Q: The target is a MarR-family DNA-binding transcriptional regulator from Pseudomonas: MLDLKNPTTQQAAMEAFFFGYQAFTAKADEMLERRGLSRVHQRIVFFIARYPGLSVKELLTALGVSKQALNIPLRQLMEMYLVNSVASQTDKRKRLLELTEDGAHFEQSLRREQVKLLQRVFAEAGEAAVDGWLAVNKALGENR

The starting binder is: GKRRPLAEYAYEFADKLEEEGQPDIADSIYMFIEIYLVDDEEYDNVDVDDLRDELEDIFKFSGLSEEEQKKVINEFLDFIREMIAKDEQ

The two are predicted to dock like this:
């Protein structure tokens, strides 16, 4: 039984969190790097895939980044024909975001690699460990 | 008169480009508006010349040549200055 107050247990948790995140992102990062892209590009296509017709303001809020930090990556994805901007049906001046077919395939390929890792690790760790991991991470998120 | 919100002038420029058969360039201006100007009071009174870097970032990925990018950015800024001057008369 681990002693939760033991500094060695806390240090092990910190290491596990760090290396776990590195493993979780490693394959997707490699795929992004081959296209000259970074994690912000993955996050952009993720949110647009999840919320087709997302406005730029809604995307900024979801990402939690500055306008300057969004501008270049978003325009790169549009230039690469992975993201489209389309006029809103209710306001032709307003631009909404959607993935192209290629953009959707790209987003799916990145997400699939992360899901494959989670499926393997969750199967090894078991339901109780996954429930604990979710509870701990939810609690961490509430302390932001 | 009084200067209008910057977005209004930018919309007028983009609408004109669309009417003139340049919808791809207009879309770049609409995206500039969506990223920088919508719901941002900070930009309502900004010095228009300070927008050049943001506009350059917008048009860098427009598919236009560097010469065409510079021309469009200068035309946009000139238009905005002219419209502000008319409103302030």
């Amino acid at each position: 039984m681990l002693d939760l107050k033991n500094p060695t247990t806390q240090q092990a948790a910190m290491e596990a969190f760090f290396f776990g995140y590195q493993a979780f992102t490693a394959k997707a990062d490699e795929m992004l790097e081959r296209r000259g892209l970074s994690r912000v590009h993955q996050r952009i296509v993720f949110f647009i895939a999840r919320y087709p017709g997302l406005s730029v303001k809604e995307l900024l809020t979801a990402l939690g980044v500055s306008k300057q930090a969004l501008n270049i990556p978003l325009r790169q994805l549009m230039e690469m024909y992975l993201v489209n901007s389309v006029a809103s049906q209710t306001d032709k001046r307003k631009r909404l975001l959607e993935l192209t077919e290629d953009g959707a395939h790209f987003e799916q390929s990145l997400r699939r690699e992360q899901v494959k890792l989670l499926q393997r690790v969750f199967a090894e760790a078991g339901e109780a460990a996954v429930d604990g991991w979710l509870a701990v991470n939810k609690a961490l998120g509430e302390n932001r | 008169g009084k200067r209008r919100p910057l977005a209004e002038y930018a919309y007028e420029f983009a609408d004109k480009l669309e009417e003139e058969g340049q919808p791809d360039i207009a879309d770049s201006i609409y995206m500039f508006i969506e990223i920088y100007l919508v719901d941002d009071e900070e930009y309502d009174n900004v010095d228009v010349d300070d927008l050049r870097d943001e506009l350059e970032d917008i048009f860098k990925f427009s598919g236009l040549s560097e010469e065409e990018q510079k021309k469009v950015i200068n035309e946009f800024l000139d238009f905005i200055r002219e419209m502000i001057a008319k409103d302030e008369q």

A: All structures and binding outcomes here are computed predictions, and none is a measurement.

Q: In the binder, Tyr11 packs against target Arg93, while Val38 has no steady contact. Does Y11D/V38Y leave the target bound more firmly than the starting sequence does?

A: No, far less firmly in the prediction, with no reliable bound arrangement. Losing the ring against Arg93 may hurt, but the substitutions cannot be judged separately. The start remains the parent sequence, which changes only when a design improves on it.

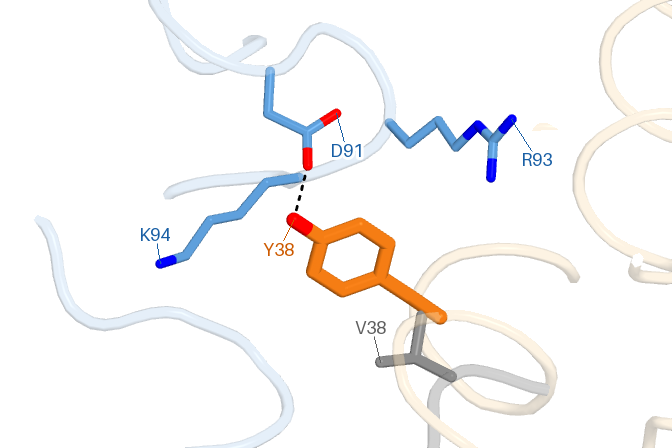
V38Y with target Asp91, Arg93 and Lys94; close-ups show old side chains in gray, new ones in orange and target residues in blue. These views use one predicted model apiece and draw its polar contacts as dashes; the text counts only contacts that most of the models share.

Q: Ile35 sits against target Val56, Lys67 and Asn71, and Ser62 grazes target Arg75. Does I35D/S62R reduce affinity?

A: Yes, predicted affinity falls sharply, and no convincing complex forms. One plausible cause is the cost of burying a charged aspartate beside Val56.

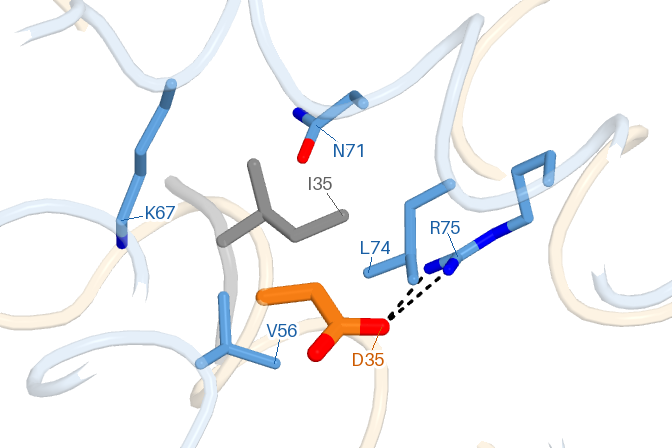
I35D with target Val56, Lys67 and Asn71.

Q: Tyr30 lies against target Arg93 and Arg95. Ile58 contacts target Asn71 and Arg75, its backbone hydrogen-bonding to the latter. Would Y30E/I58E compromise the hold?

A: Yes, severely, according to the prediction, which leaves the binder's placement uncertain. Negative charge near arginines apparently cannot replace the lost packing.

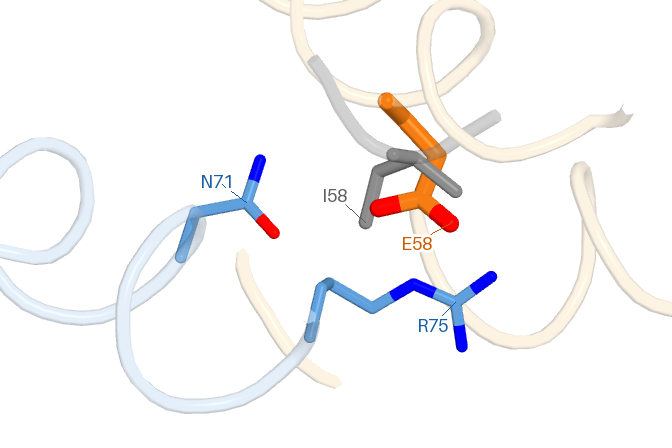
I58E with target Asn71 and Arg75.

Q: Glu34 touches target Val56, Lys94 and Arg95, bonding to that arginine's backbone. Phe61, in a loop, covers target Ile72, Arg75, Gln76 and Glu79. How would you characterise E34Q/F61Y?

A: Predicted binding is about unchanged, so neither is kept. Gln34 loses Lys94 and bonds to the backbone of target Arg93 instead. Tyr61 retains the packing and adds a hydrogen bond to Gln76. The effects may be small or may cancel.

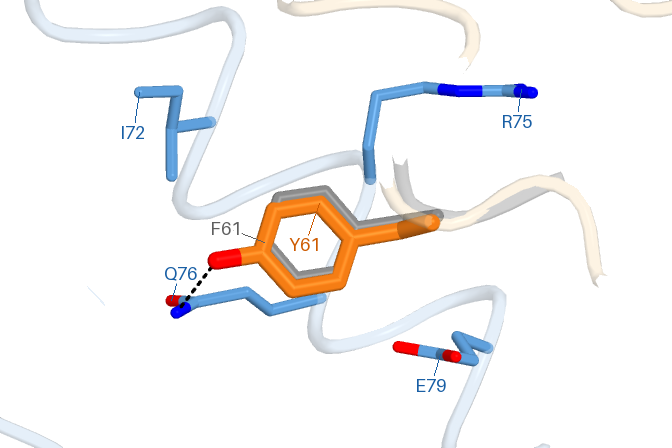
F61Y with target Ile72, Arg75, Gln76 and Glu79.

Q: Asp15 forms a salt bridge with target Arg93, and Glu34 bonds to the backbone of target Arg95. Is D15E/E34Y likely to make the binder stickier?

A: No, it is predicted to be much less sticky, without a dependable binding mode. Tyrosine may crowd the site of Glu34, or the longer acid at 15 may misalign the bridge.

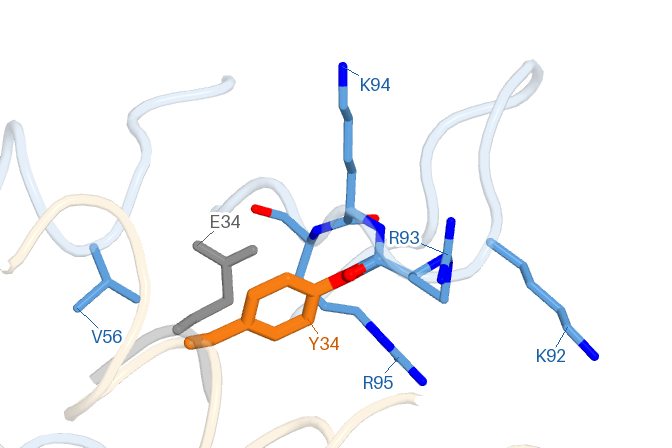
E34Y with target Val56, Lys94 and Arg95.

Q: Glu18 only brushes target Arg95, and Glu54 skims target Gln68 and Asn71. I'm curious whether E18K/E54G binds more firmly than the parent sequence.

A: No, modelled binding is far weaker, with no clear placement. Such faint contacts hardly explain it. Lysine might repel Arg95, and glycine might destabilise the binder's third helix.

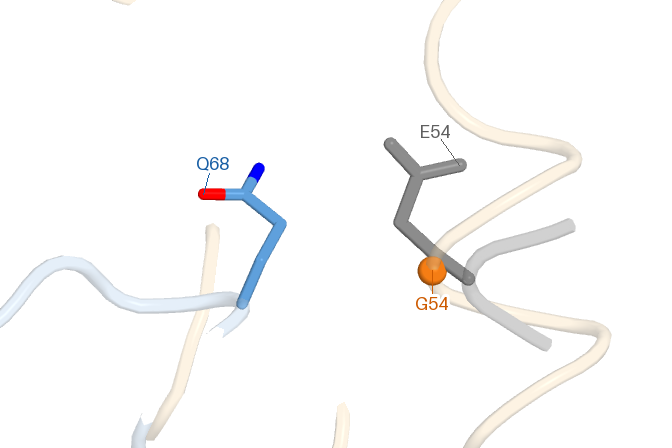
E54G with target Gln68.

Q: Tyr36 packs against target Lys67, Gln68 and Asn71, hydrogen-bonding to Asn71. Phe61 rests on the target helix spanning Ile72 to Glu79. Does Y36F/F61Y reduce affinity?

A: No, predicted affinity increases, and this becomes the parent sequence. Phe36 loses the Asn71 bond but keeps the packing and its backbone bond to Lys67, while Tyr61 bonds to target Gln76. A hydroxyl seems dispensable at 36 and perhaps useful at 61, though neither substitution appears alone.

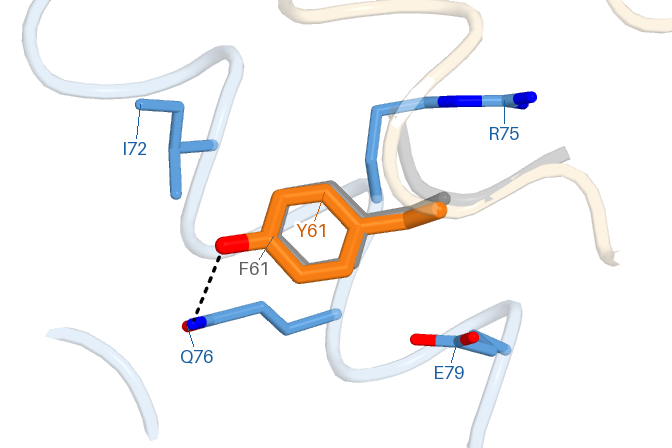
F61Y with target Ile72, Arg75, Gln76 and Glu79.

Q: Tyr30 leans on target Arg93 and Arg95, while Lys60 has no lasting contact. Would Y30I/K60A compromise the hold?

A: Yes, the predicted hold weakens. Ile30 reaches only Arg95, and binder Asp27 and Met31 lose target Ser85. A broad ring probably spans the two arginines better than a branched side chain.

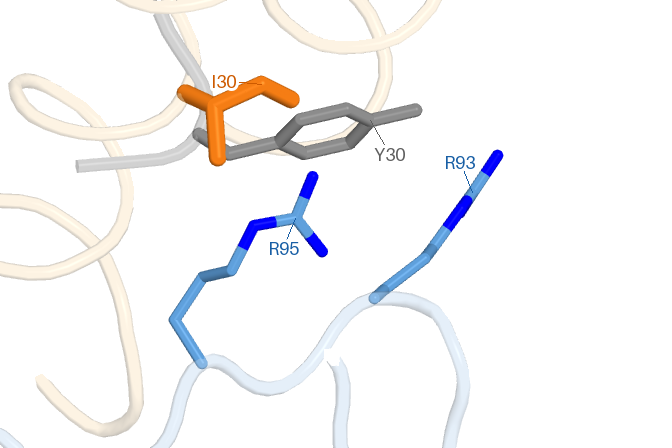
Y30I with target Arg93 and Arg95.

Q: Glu18 just reaches target Arg95, and Phe36 nestles against target Lys67, Gln68 and Asn71. What is the binding outcome of E18R/F36V?

A: Predicted binding is greatly impaired, and the new contacts are unresolved. Valine may be too short to replace the ring, and Arg18 may repel Arg95.

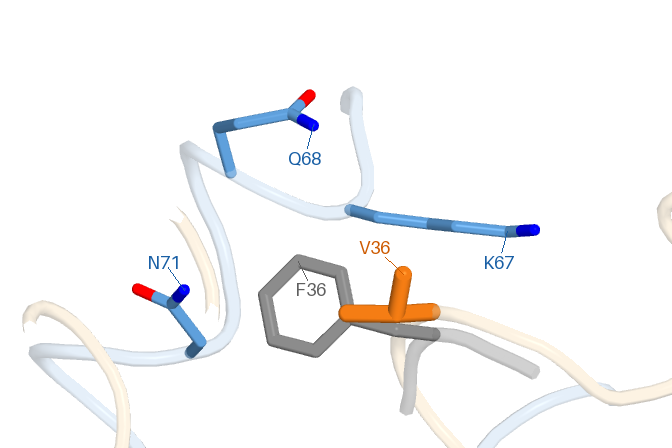
F36V with target Lys67, Gln68 and Asn71.

Q: In the binder's second helix, Glu34 meets target Val56, Lys94 and Arg95, and Ile35 meets target Val56 and Asn71. Is E34D/I35D likely to be stickier?

A: No, it is expected to be far less sticky, with no trustworthy complex. Asp34 may fall short of the Arg95 backbone, while Asp35 again puts charge where a hydrophobic side chain fits.

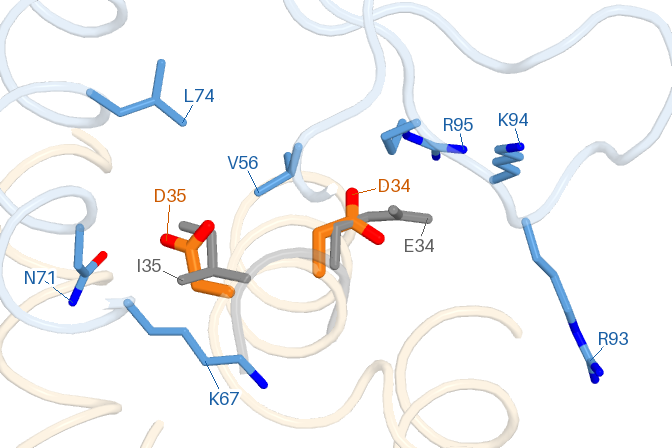
E34D/I35D laid onto the parent sequence's pose, with target Val56, Asn71, Lys94 and Arg95.

Q: Tyr30 covers target Arg93 and Arg95, and Asp57 touches target Ile72. Does Y30E/D57Y leave the target more firmly bound?

A: No, much less firmly, and the prediction settles on no arrangement. Both designs carrying Y30E fare badly, suggesting the ring matters, although each has another substitution.

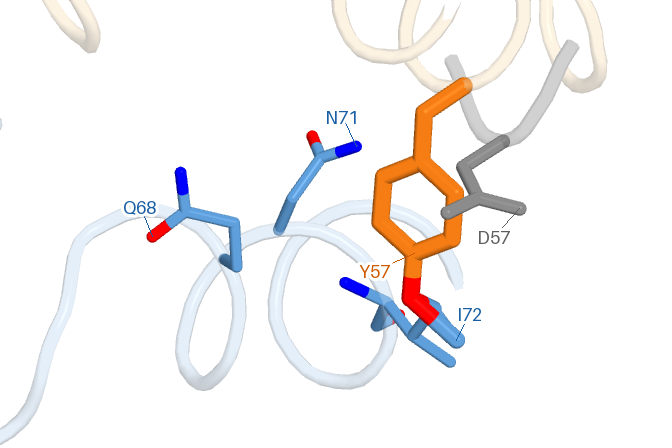
D57Y with target Gln68, Asn71 and Ile72.

Q: Ser28 hydrogen-bonds to target Arg75, and Tyr61 lies across target Ile72, Arg75, Gln76 and Glu79. Does S28D/Y61T reduce affinity?

A: Yes, computed affinity decreases. Asp28 gains a salt bridge to Arg75, and Thr61 bonds to Arg75 and touches Glu79, but loses Ile72 and Gln76. Binder Asp27 and Glu34 also lose their hydrogen bonds to target Ser85 and the Arg95 backbone. The new polar contacts apparently cannot repay these losses.

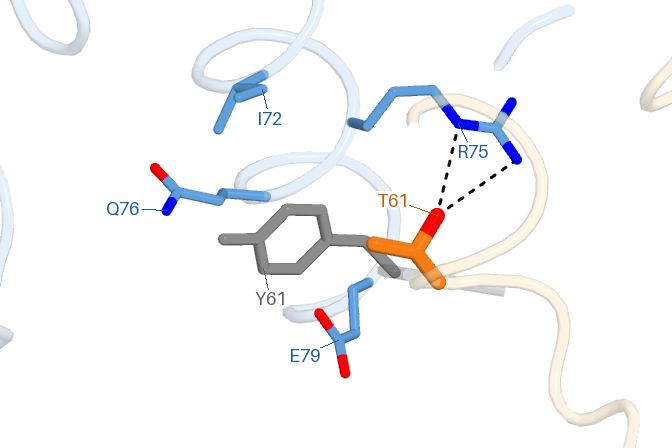
Y61T with target Ile72, Arg75, Gln76 and Glu79.

Q: Phe36 contacts target Lys67, Gln68 and Asn71, and loop residue Asp39 forms a salt bridge with target Lys57. Would F36H/D39R compromise the hold?

A: Yes, the modelled hold is far weaker, with no credible docking. Arginine probably turns attraction to Lys57 into repulsion, and the smaller, more polar histidine may pack less well.

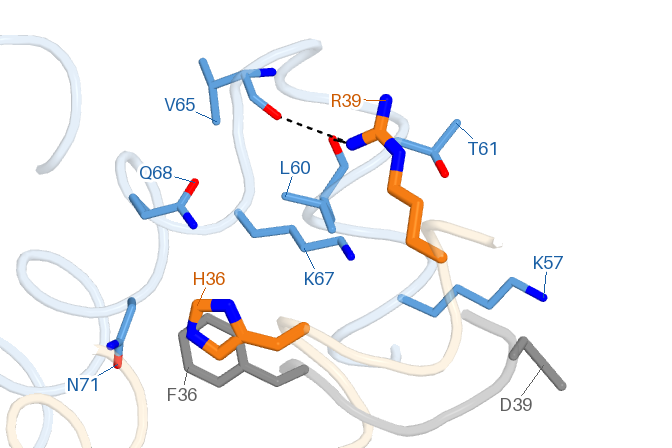
F36H/D39R with target Lys57, Lys67, Gln68 and Asn71.

Q: Asp24 has no steady contact, and Ile58, in the third helix, packs against target Asn71 and Arg75. How would you characterise D24E/I58S?

A: Predicted binding is greatly improved, making this the parent sequence. Ser58 hydrogen-bonds to both Asn71 and Arg75, while Glu24 still has no steady partner. Binder Met31 gains target Leu97, and the bond from binder Ser28 to Arg75 becomes a backbone one. A small hydroxyl side chain may suit this polar spot and allow a closer fit, though Glu24 could contribute by favoring the helix.

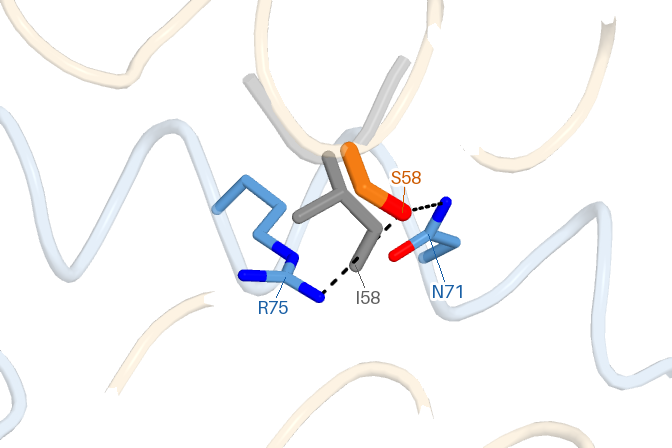
I58S with target Asn71 and Arg75.

Q: Asp15 and Asp27 form salt bridges with target Arg93 and Arg95 respectively, and Asp27 also bonds to target Ser85. Is D15W/D27T likely to make the binder stickier?

A: No, less sticky in the prediction. Trp15 finds no stable contact, and Thr27 only grazes target Met78 and Arg95. Binder Tyr30 loses Arg93, and binder Met31 loses target Ser85 and Leu97. Binder Ser58 gains contact with target Arg75, but losing the bridges probably outweighs that.

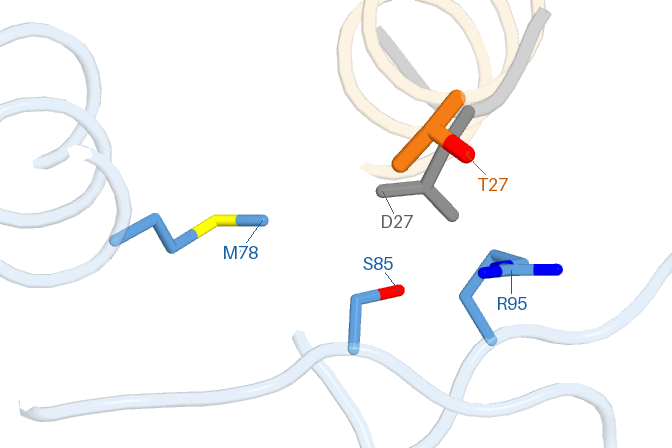
D27T with target Met78, Ser85 and Arg95.

Q: Ile35 fits against target Val56, Lys67 and Asn71, and Ser58 bonds to target Asn71 and Arg75. Does I35Q/S58W bind more firmly than the parent sequence?

A: No, predicted binding is far weaker. Gln35 touches target Val56 and Leu70 and bonds to the Lys67 backbone, while Trp58 merely rests against Arg75. Binder Glu54 gains a backbone bond to Asn71, but binder Ser28 loses its Arg75 bond, and binder Glu34 loses target Lys94 and its bond to the Arg95 backbone. Bulk at 58, polarity at 35, or both may shift the interface.

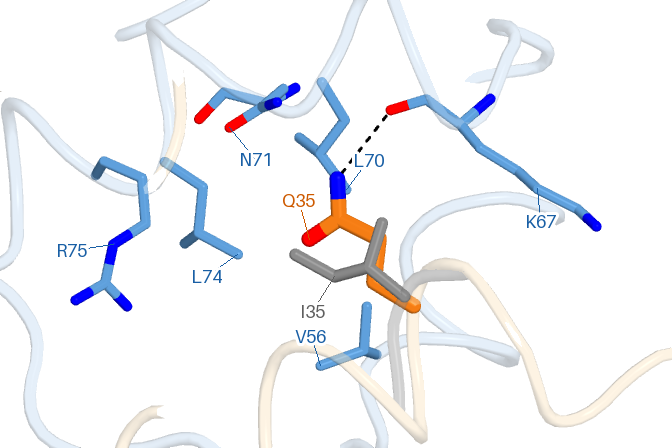
I35Q with target Val56, Lys67, Leu70 and Asn71.

Q: Which design is best overall?

A: The one carrying D24E/Y36F/I58S/F61Y, predicted to bind far better than the start, with a confidently modelled interface: GKRRPLAEYAYEFADKLEEEGQPEIADSIYMFIEIFLVDDEEYDNVDVDDLRDELEDSFKYSGLSEEEQKKVINEFLDFIREMIAKDEQ

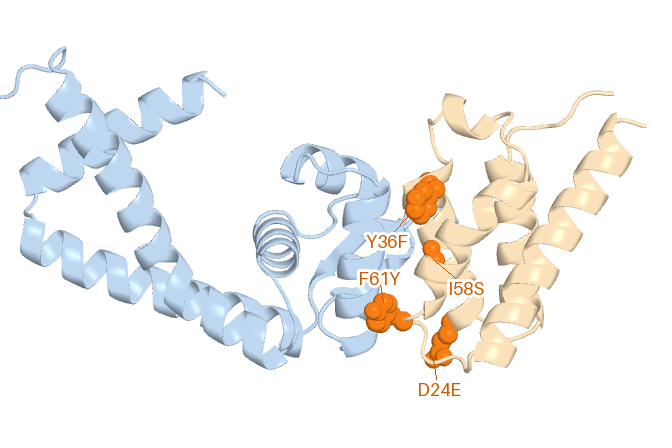
The final complex, with the target pale blue, the binder pale orange and side chains that differ from the start as orange spheres.

Q: What does this target want from a binder?

A: The predictions favor acids and aromatic rings against its basic surface. Binder Asp15 and Asp27 pair with target Arg93 and Arg95, binder Tyr11 and Tyr30 pack alongside, and binder Glu34 reaches the nearby target backbone, where glutamine also seems tolerated. They favor hydrophobic side chains along the binder's second helix: Met31 against target Met78 and Leu97, Ile35 against target Val56, and Phe36 against target Lys67, Gln68 and Asn71. They also favor a small hydrogen-bonding residue at binder position 58, facing target Asn71 and Arg75, and a ring at 61, where tyrosine reaches target Gln76.

They disfavor removing the binder's interface rings, making 35 polar, putting an acid or a very bulky residue at 58, and adding positive charge near the target's lysines and arginines. Because the substitutions come in pairs, each preference remains an inference.